The target is ferritin from Bacillota.

Target sequence: MLSDKLVQALNKQMNFEFFSAHYYIAIAAYCDSIELEGFANYFLRQAEEEQFHAMKFYKYIKDMDGRVIIAGMDTPKNEYENVQDVFEVALSHEKEVTKRIYQIMDIAQDERQYATISLLNWYVDEQVEEEAAMSNLLSKIKKLQDNNLALYELDKELALRTFTPPLNA

Starting minibinder sequence: NAEEQAFNDALMRMGVYEARAERNGADQITEEEFQELVNLFREAFPDSDPEDAERMADLLRNGDYEGFEELLDEQYEAR

Computed backbone of the complex, before any changes:
């Protein structure tokens, strides 16, 4: 059975994951506004992943007989200096998500709530991958240094990203 | 891997079974649910003594978390 403290923390994180989806949609809209439709696609697929992350918390809270509470969300950042700024902000956001996951892990470990620890280990592994993906793209973008042909080639590559919900990841 | 998945499944199911027991006003998970946990722990630690899987599930069922963690540490030290 989930403690009140864990139910509150899990609901807060679920809503933050919904916000993360919203946040990445705003980034995608910015990318479209500067005619980088491949980058926009990349972040729309990221938004789909964040939606999946939120719904995984939703299902868990429900399965553990907790009460799911849906909250409102703030307006995300809509304006960026350039594509490098986008990825610096995105990486920072993923690091904030990681930090919040570990904060809930501390609560679950203190309570020896093993089911919640098991759930959160999945998210920890996801965040390692998420941070690495953003960090690698940021590094590539920094190396482009205004090379428009290379930026266009990266845009074409990012246009190919798809999303398939993980079954047992 | 399959062993890690079985271990995580056991922990997730223990949580669900405890919530179900609380909802139903029961003192413990059902014997059927207990045997499911035992089977998952056997899958998670196939090279360990078979009775250790039952001991792990029993320690969790009784809320002896320190005992469970100690027995779990022994499984990893034996590897």
């Amino acid at each position: 059975m989930l403690s009140d403290k864990l139910v509150q923390a899990l609901n807060k994180q679920m809503n933050f994951e919904f916000f993360s989806a919203h946040y990445y949609i705003a980034i995608a809209a910015y990318c479209d506004s500067i005619e980088l439709e491949g980058f926009a696609n990349y972040f729309l697929r990221q938004a789909e992943e964040e939606q999946f992350h939120a719904m995984k918390f939703y299902k868990y809270i429900k399965d553990m007989d907790g009460r799911v509470i849906i909250a409102g969300m703030d307006t995300p950042k809509n304006e960026y200096e350039n594509v490098q700024d986008v990825f610096e902000v995105a990486l920072s956001h993923e690091k904030e998500v990681t930090k919040r996951i570990y904060q809930i892990m501390d609560i679950a470990q203190d309570e020896r709530q093993y089911a919640t620890i098991s759930l959160l280990n999945w998210y920890v592994d996801e965040q390692v991958e998420e941070e690495a993906a953003m960090s690698n793209l940021l590094s590539k973008i920094k190396k482009l240094q205004d090379n428009n042909l290379a930026l266009y080639e990266l845009d074409k590559e990012l246009a190919l990203r798809t999303f398939t919900p993980p079954l047992n990841a | 891997n399959a062993e890690e998945q079985a271990f995580n499944d056991a922990l997730m199911r223990m949580g669900v079974y405890e919530a179900r027991a609380e909802r139903n006003g029961a003192d413990q998970i059902t014997e059927e649910e207990f045997q499911e946990l035992v089977n998952l722990f056997r899958e998670a630690f196939p090279d360990s003594d078979p009775e250790d899987a039952e001991r792990m599930a029993d320690l969790l069922r009784n809320g002896d978390y320190e005992g469970f963690e100690e027995l779990l540490d022994e499984q990893y030290e034996a590897r």

All structures and binding effects here come from computation, and experiments might tell a different story.

## Variant 1: M12D/G15I/E69V

In the binder's first helix, Met12 rests against the target's Tyr60, Ala115, Ser118 and Leu119, while Gly15 only grazes the target. In the fourth helix, Glu69 forms a salt bridge with target Arg112 and a hydrogen bond with target Tyr114. What happens when M12D/G15I/E69V changes all three?

Prediction: Binding is expected to weaken, and the model cannot place the binder reliably. Asp12 may bring charge into a largely nonpolar patch, Ile15 may crowd the interface, and Val69 cannot make glutamate's polar bonds. Their separate effects are unknown. The starting design remains the reference, the best design so far.

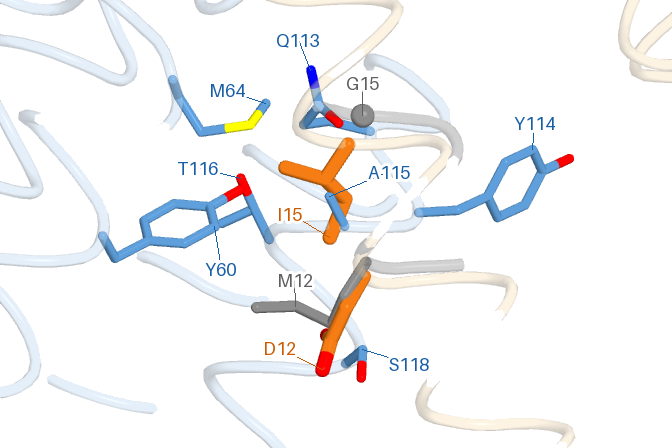
M12D and G15I laid onto the earlier pose near target Tyr60, Met64, Tyr114, Ala115 and Ser118, with old side chains gray, new ones orange and target residues blue. Throughout, dashed lines are the polar contacts of just the one model drawn; some don't hold up in repeat predictions, and the text doesn't count them.

## Variant 2: M12I

M12I replaces the flexible methionine with a shorter, branched hydrophobic residue. How does this suit the patch formed by target Tyr60, Ala115, Ser118 and Leu119?

Prediction: The modelled interface improves. Ile12 keeps Tyr60, Ala115 and Ser118 but loses Leu119. Binder Asn8 now nestles against target Ser118 and binder Val16 reaches target Asp63, although Glu69 lies less snugly against target Arg112. A compact side chain may let the first helix settle more closely. M12I is carried forward as the reference.

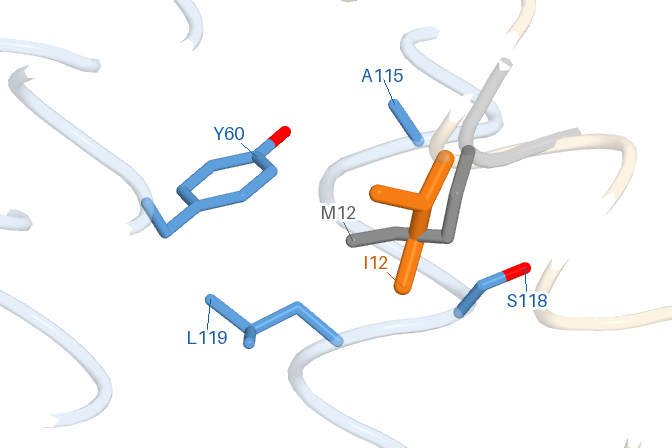
M12I beside target Tyr60, Ala115, Ser118 and Leu119.

## Variant 3: V16I

Binder Val16, one helical turn beyond Ile12, touches target Asp63. Does the extra carbon of V16I matter?

Prediction: Predicted binding is essentially unchanged. Ile16 meets the same Asp63 and finds no new partner, so the added bulk seems to be simply tolerated. The reference keeps valine.

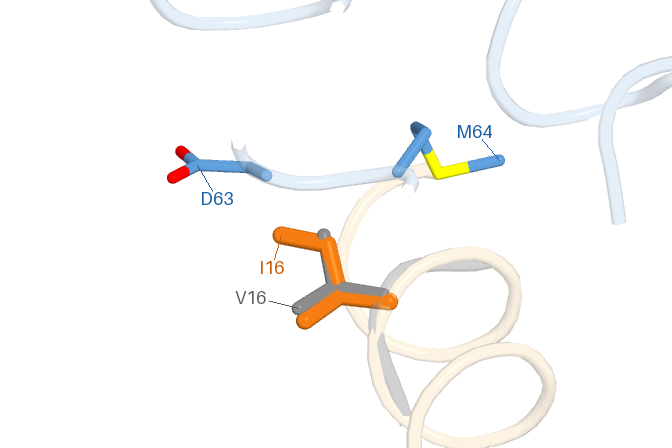
V16I near target Asp63 and Met64.

## Variant 4: Y65M

Tyr65, in the binder's fourth helix, lies against target Arg112 and Tyr114. What follows when Y65M trades its ring for a flexible chain?

Prediction: The mutation is predicted to destabilize the complex severely, leaving no dependable binding geometry. A flat aromatic ring can sit against both arginine and tyrosine, and methionine probably cannot reproduce that fit. Tyr65 stays.

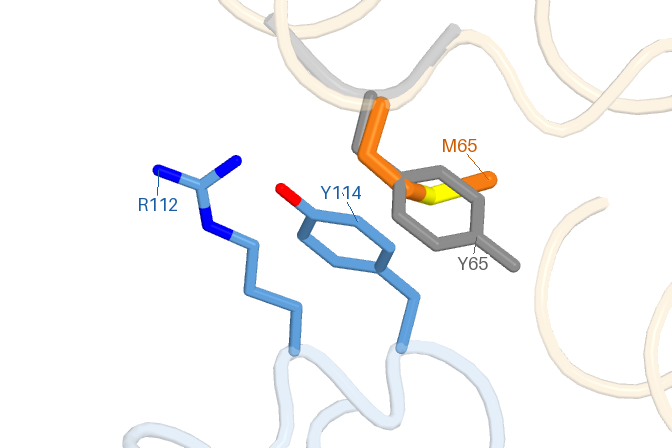
Y65M with target Arg112 and Tyr114.

## Variant 5: I12F/V16L/R23N

Along the first helix, Ile12 contacts target Tyr60, Ala115 and Ser118, Val16 contacts target Asp63, and Arg23 forms a salt bridge with Asp65 in a target loop. How does the complex respond to I12F/V16L/R23N?

Prediction: The modelled interface deteriorates sharply, and the binder's position becomes uncertain. Phenylalanine may be too bulky where methionine and isoleucine fit, leucine changes the shape at position 16, and short, neutral asparagine cannot form the salt bridge. Any of these could be responsible, and none is kept.

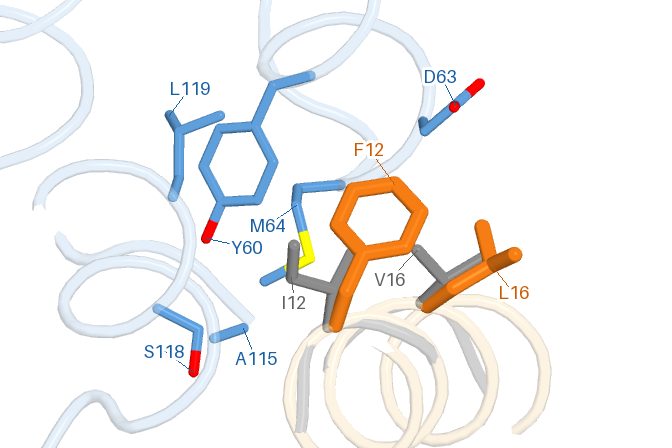
I12F and V16L laid onto the earlier pose, among target Tyr60, Asp63, Met64, Ala115, Ser118 and Leu119.

## Variant 6: N8D/V16P/Y65F

Binder Asn8 touches target Ser118, Val16 touches target Asp63, and Tyr65 meets target Arg112 and Tyr114. N8D/V16P/Y65F adds a negative charge, introduces a proline and removes a hydroxyl. What is the net effect?

Prediction: Together these mutations are predicted to impair binding greatly, and no trustworthy arrangement emerges. Proline is a natural suspect, because it lacks the backbone NH needed in the middle of a helix. Still, the result cannot tell us what any one mutation does alone. The reference is unchanged.

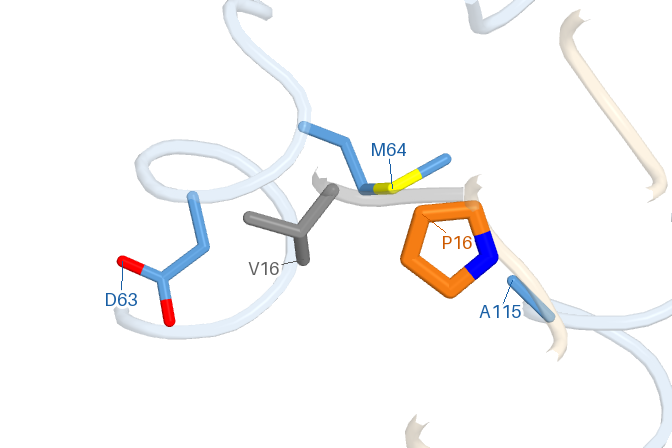
V16P laid onto the earlier pose near target Asp63, Met64 and Ala115.

## Variant 7: V16Q/E18D/R23W

Binder Val16 sits against target Asp63, Glu18 just brushes target Met1, and Arg23 pairs with target Asp65. Where does V16Q/E18D/R23W take this end of the first helix?

Prediction: A large loss of binding is predicted, with no well-defined complex. Tryptophan cannot supply arginine's charge, glutamine makes position 16 polar, and aspartate favors helices less than glutamate does. Both variants that replace Arg23 fare badly, which hints that its salt bridge matters, though neither isolates it. All three mutations are dropped.

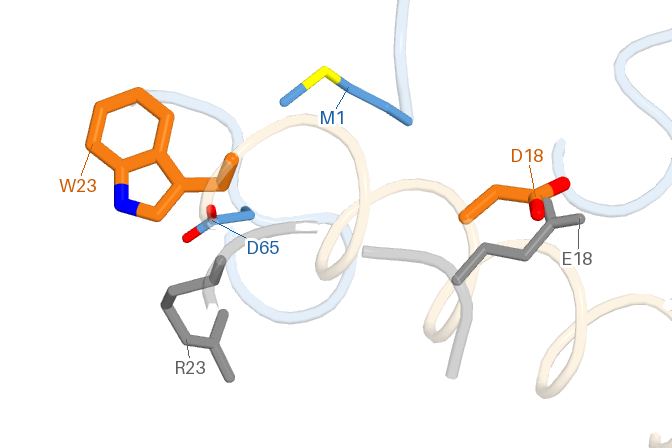
R23W and E18D laid onto the earlier pose with target Met1 and Asp65.

## Variant 8: F68V

Phe68, in the binder's fourth helix, leans against target Tyr114. What does the smaller side chain of F68V do here?

Prediction: F68V is predicted to weaken binding, and the docking becomes unreliable. Valine is hydrophobic too, but it probably falls short of Tyr114 and may leave a gap within the binder. The reference retains Phe68.

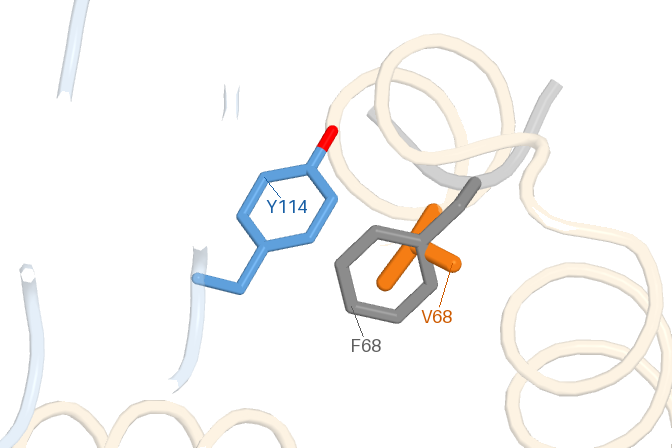
F68V laid onto the earlier pose beside target Tyr114.

## Variant 9: F68L

Leucine is longer than valine and well suited to helices. How does F68L compare with the phenylalanine that contacts target Tyr114?

Prediction: The complex is predicted to be strongly destabilized, again without a settled orientation. This suggests that the ring's size and flat shape matter beyond hydrophobicity. The contacts do not explain why leucine fares worse than valine. Phe68 remains.

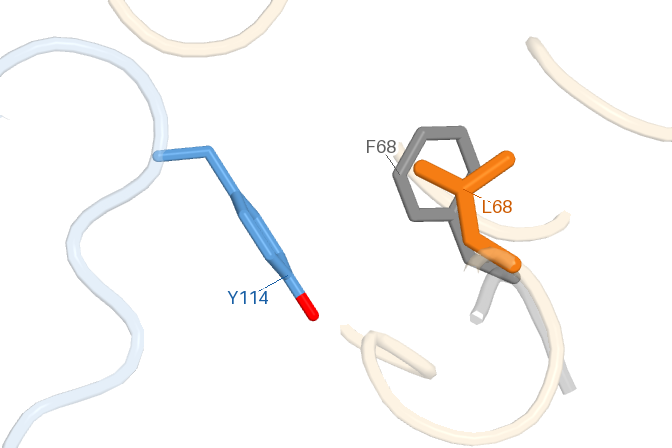
F68L laid onto the earlier pose beside target Tyr114.

## Variant 10: N8L

Asn8, early in the binder's first helix, rests against target Ser118. N8L substitutes a nonpolar side chain of similar size. What does that do to the interface?

Prediction: The modelled interface deteriorates badly, and the binder cannot be positioned with confidence. Target Ser118 and nearby Asn121 are polar, so a side chain unable to hydrogen bond is probably a poor neighbor. Leucine is not adopted.

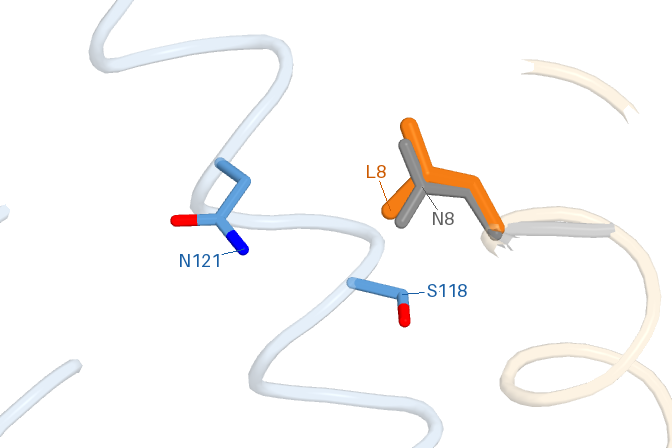
N8L laid onto the earlier pose near target Ser118 and Asn121.

## Variant 11: Y65W

Y65W keeps an aromatic residue where binder Tyr65 meets target Arg112 and Tyr114, but enlarges it. How is the double ring received?

Prediction: Tryptophan is predicted to impair binding, though less than methionine does, and its placement is doubtful. Aromatic character may help, but the site seems to prefer tyrosine's particular shape or its hydroxyl. The reference keeps Tyr65.

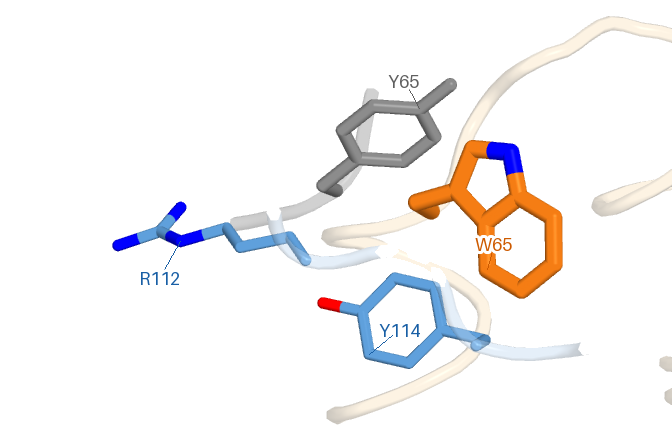
Y65W with target Arg112 and Tyr114.

## Variant 12: E69Q

Binder Glu69 forms a salt bridge with target Arg112, and both touches and hydrogen bonds to target Tyr114. What happens when E69Q preserves its shape but removes its charge?

Prediction: Binding is predicted to weaken drastically, and no convincing complex forms in the model. Glutamine can hydrogen bond but cannot make a salt bridge, so the negative charge is probably important. That also fits the earlier variant containing E69V. Glu69 stays.

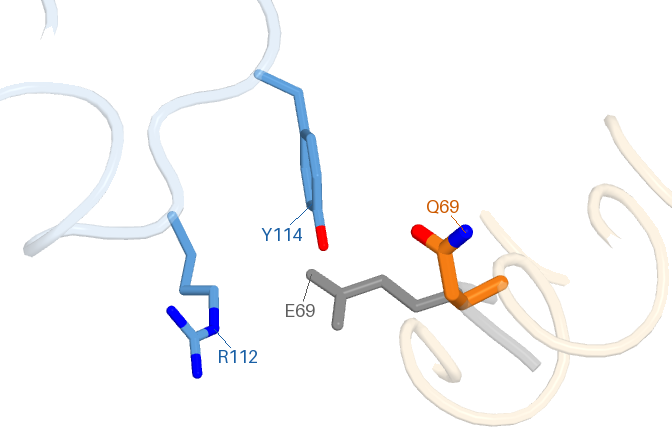
E69Q with target Arg112 and Tyr114.

## Variant 13: N8D

Binder Asn8 lies against target Ser118. N8D, previously combined with V16P and Y65F, now appears alone. What does a negative charge do at this position?

Prediction: N8D is predicted to stabilize the complex. Asp8 keeps the contact with Ser118 and forms a hydrogen bond to it, while binder Ala19 gains contact with target Asp65. A carboxylate is a strong hydrogen bond acceptor, which plausibly suits this polar site. Variant 6 therefore probably suffers from its other mutations. The reference becomes N8D/M12I.

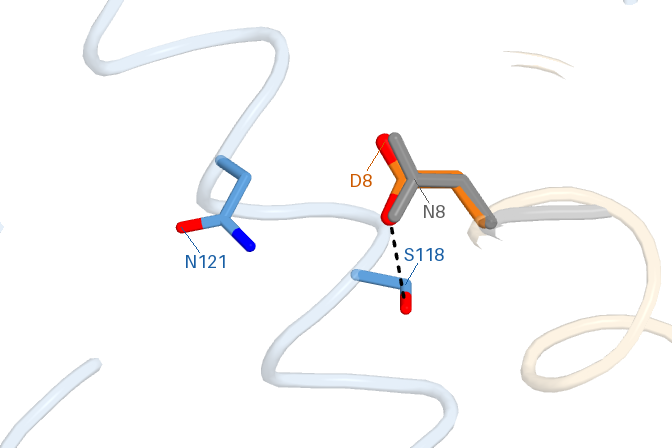
N8D beside target Ser118 and Asn121.

## Variant 14: F68I

In this reference, binder Phe68 still rests against target Tyr114. How does the branched side chain of F68I fare?

Prediction: The modelled interface deteriorates. Ile68 makes no consistent contact with the target, binder Leu60 loses target Tyr114, and Ala19 loses target Asp65. Binder Leu11 and Ile12 gain target Ser118 and Leu119, respectively, but apparently this does not compensate. As with valine and leucine, a smaller aliphatic residue seems unable to stand in for the ring. Phe68 is retained.

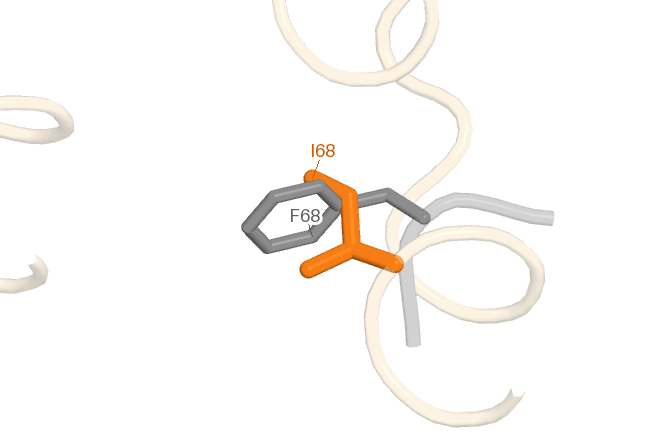
F68I with the old binder laid onto the new pose, where no target residue is close enough to be drawn.

## Variant 15: L11M/V16I/E22R

On the first helix, Leu11 contacts target Tyr114, Val16 contacts target Asp63, and Glu22 contacts target Met1. L11M/V16I/E22R makes two hydrophobic swaps and reverses a charge. What do they do together?

Prediction: The combination is predicted to strengthen binding greatly. Each new residue keeps its predecessor's partner, and the contacts shift elsewhere. Ile12 reaches target Leu119, and Asp73 in the fourth helix now touches and hydrogen bonds to target Tyr114. Binder Leu60 and Tyr65 lose Tyr114, and Ala19 loses target Asp65.

Flexible Met11 may allow a different fit around Tyr114, and Arg22 may suit the acidic surroundings of target Asp63 and Asp65. V16I alone makes little difference in an earlier reference, but the gain cannot be assigned to any single mutation. All three are kept.

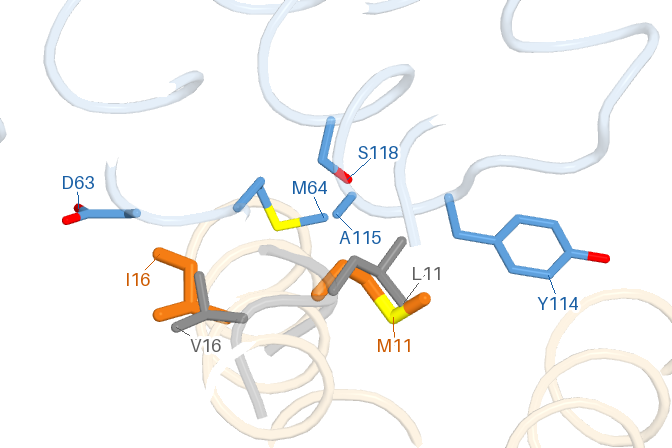
L11M and V16I near target Asp63, Met64, Tyr114, Ala115 and Ser118.

## What the predictions favor

The best design overall is N8D/L11M/M12I/V16I/E22R. It is predicted to bind far better than the starting design, with a confidently modelled interface.

Final sequence: NAEEQAFDDAMIRMGIYEARARRNGADQITEEEFQELVNLFREAFPDSDPEDAERMADLLRNGDYEGFEELLDEQYEAR

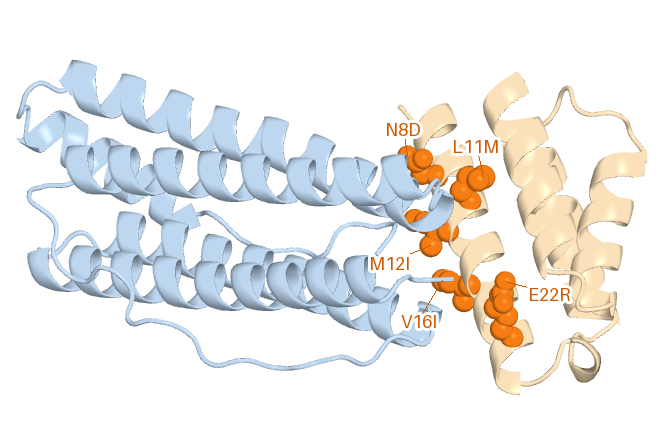
The final complex, with the target pale blue, the binder pale orange and the side chains that differ from the start shown as orange spheres.

The binder's first helix carries most of the interface. The predictions favor aspartate at position 8, which here hydrogen bonds to target Ser118 and Asn121, and a compact hydrophobic residue at 12, against target Tyr60, Ser118 and Leu119. Valine or isoleucine suits position 16, beside target Asp63. Further along, Ala19 meets target Met64, Arg22 meets target Met1, and Arg23 keeps its salt bridge with target Asp65.

Target Tyr114 is the other focus, contacted by the binder's Met11 and Tyr76 and hydrogen bonded by its Asp73. The predictions also favor keeping Tyr65, Phe68 and the negative charge of Glu69, although these are tested only in earlier references and are not among the final design's main contacts.

They argue against leucine at 8, methionine or tryptophan at 65, smaller aliphatic residues at 68 and a neutral residue at 69. Charged or bulky residues at 12, proline at 16 and replacing Arg23 also look risky, though that evidence comes only from combined mutations.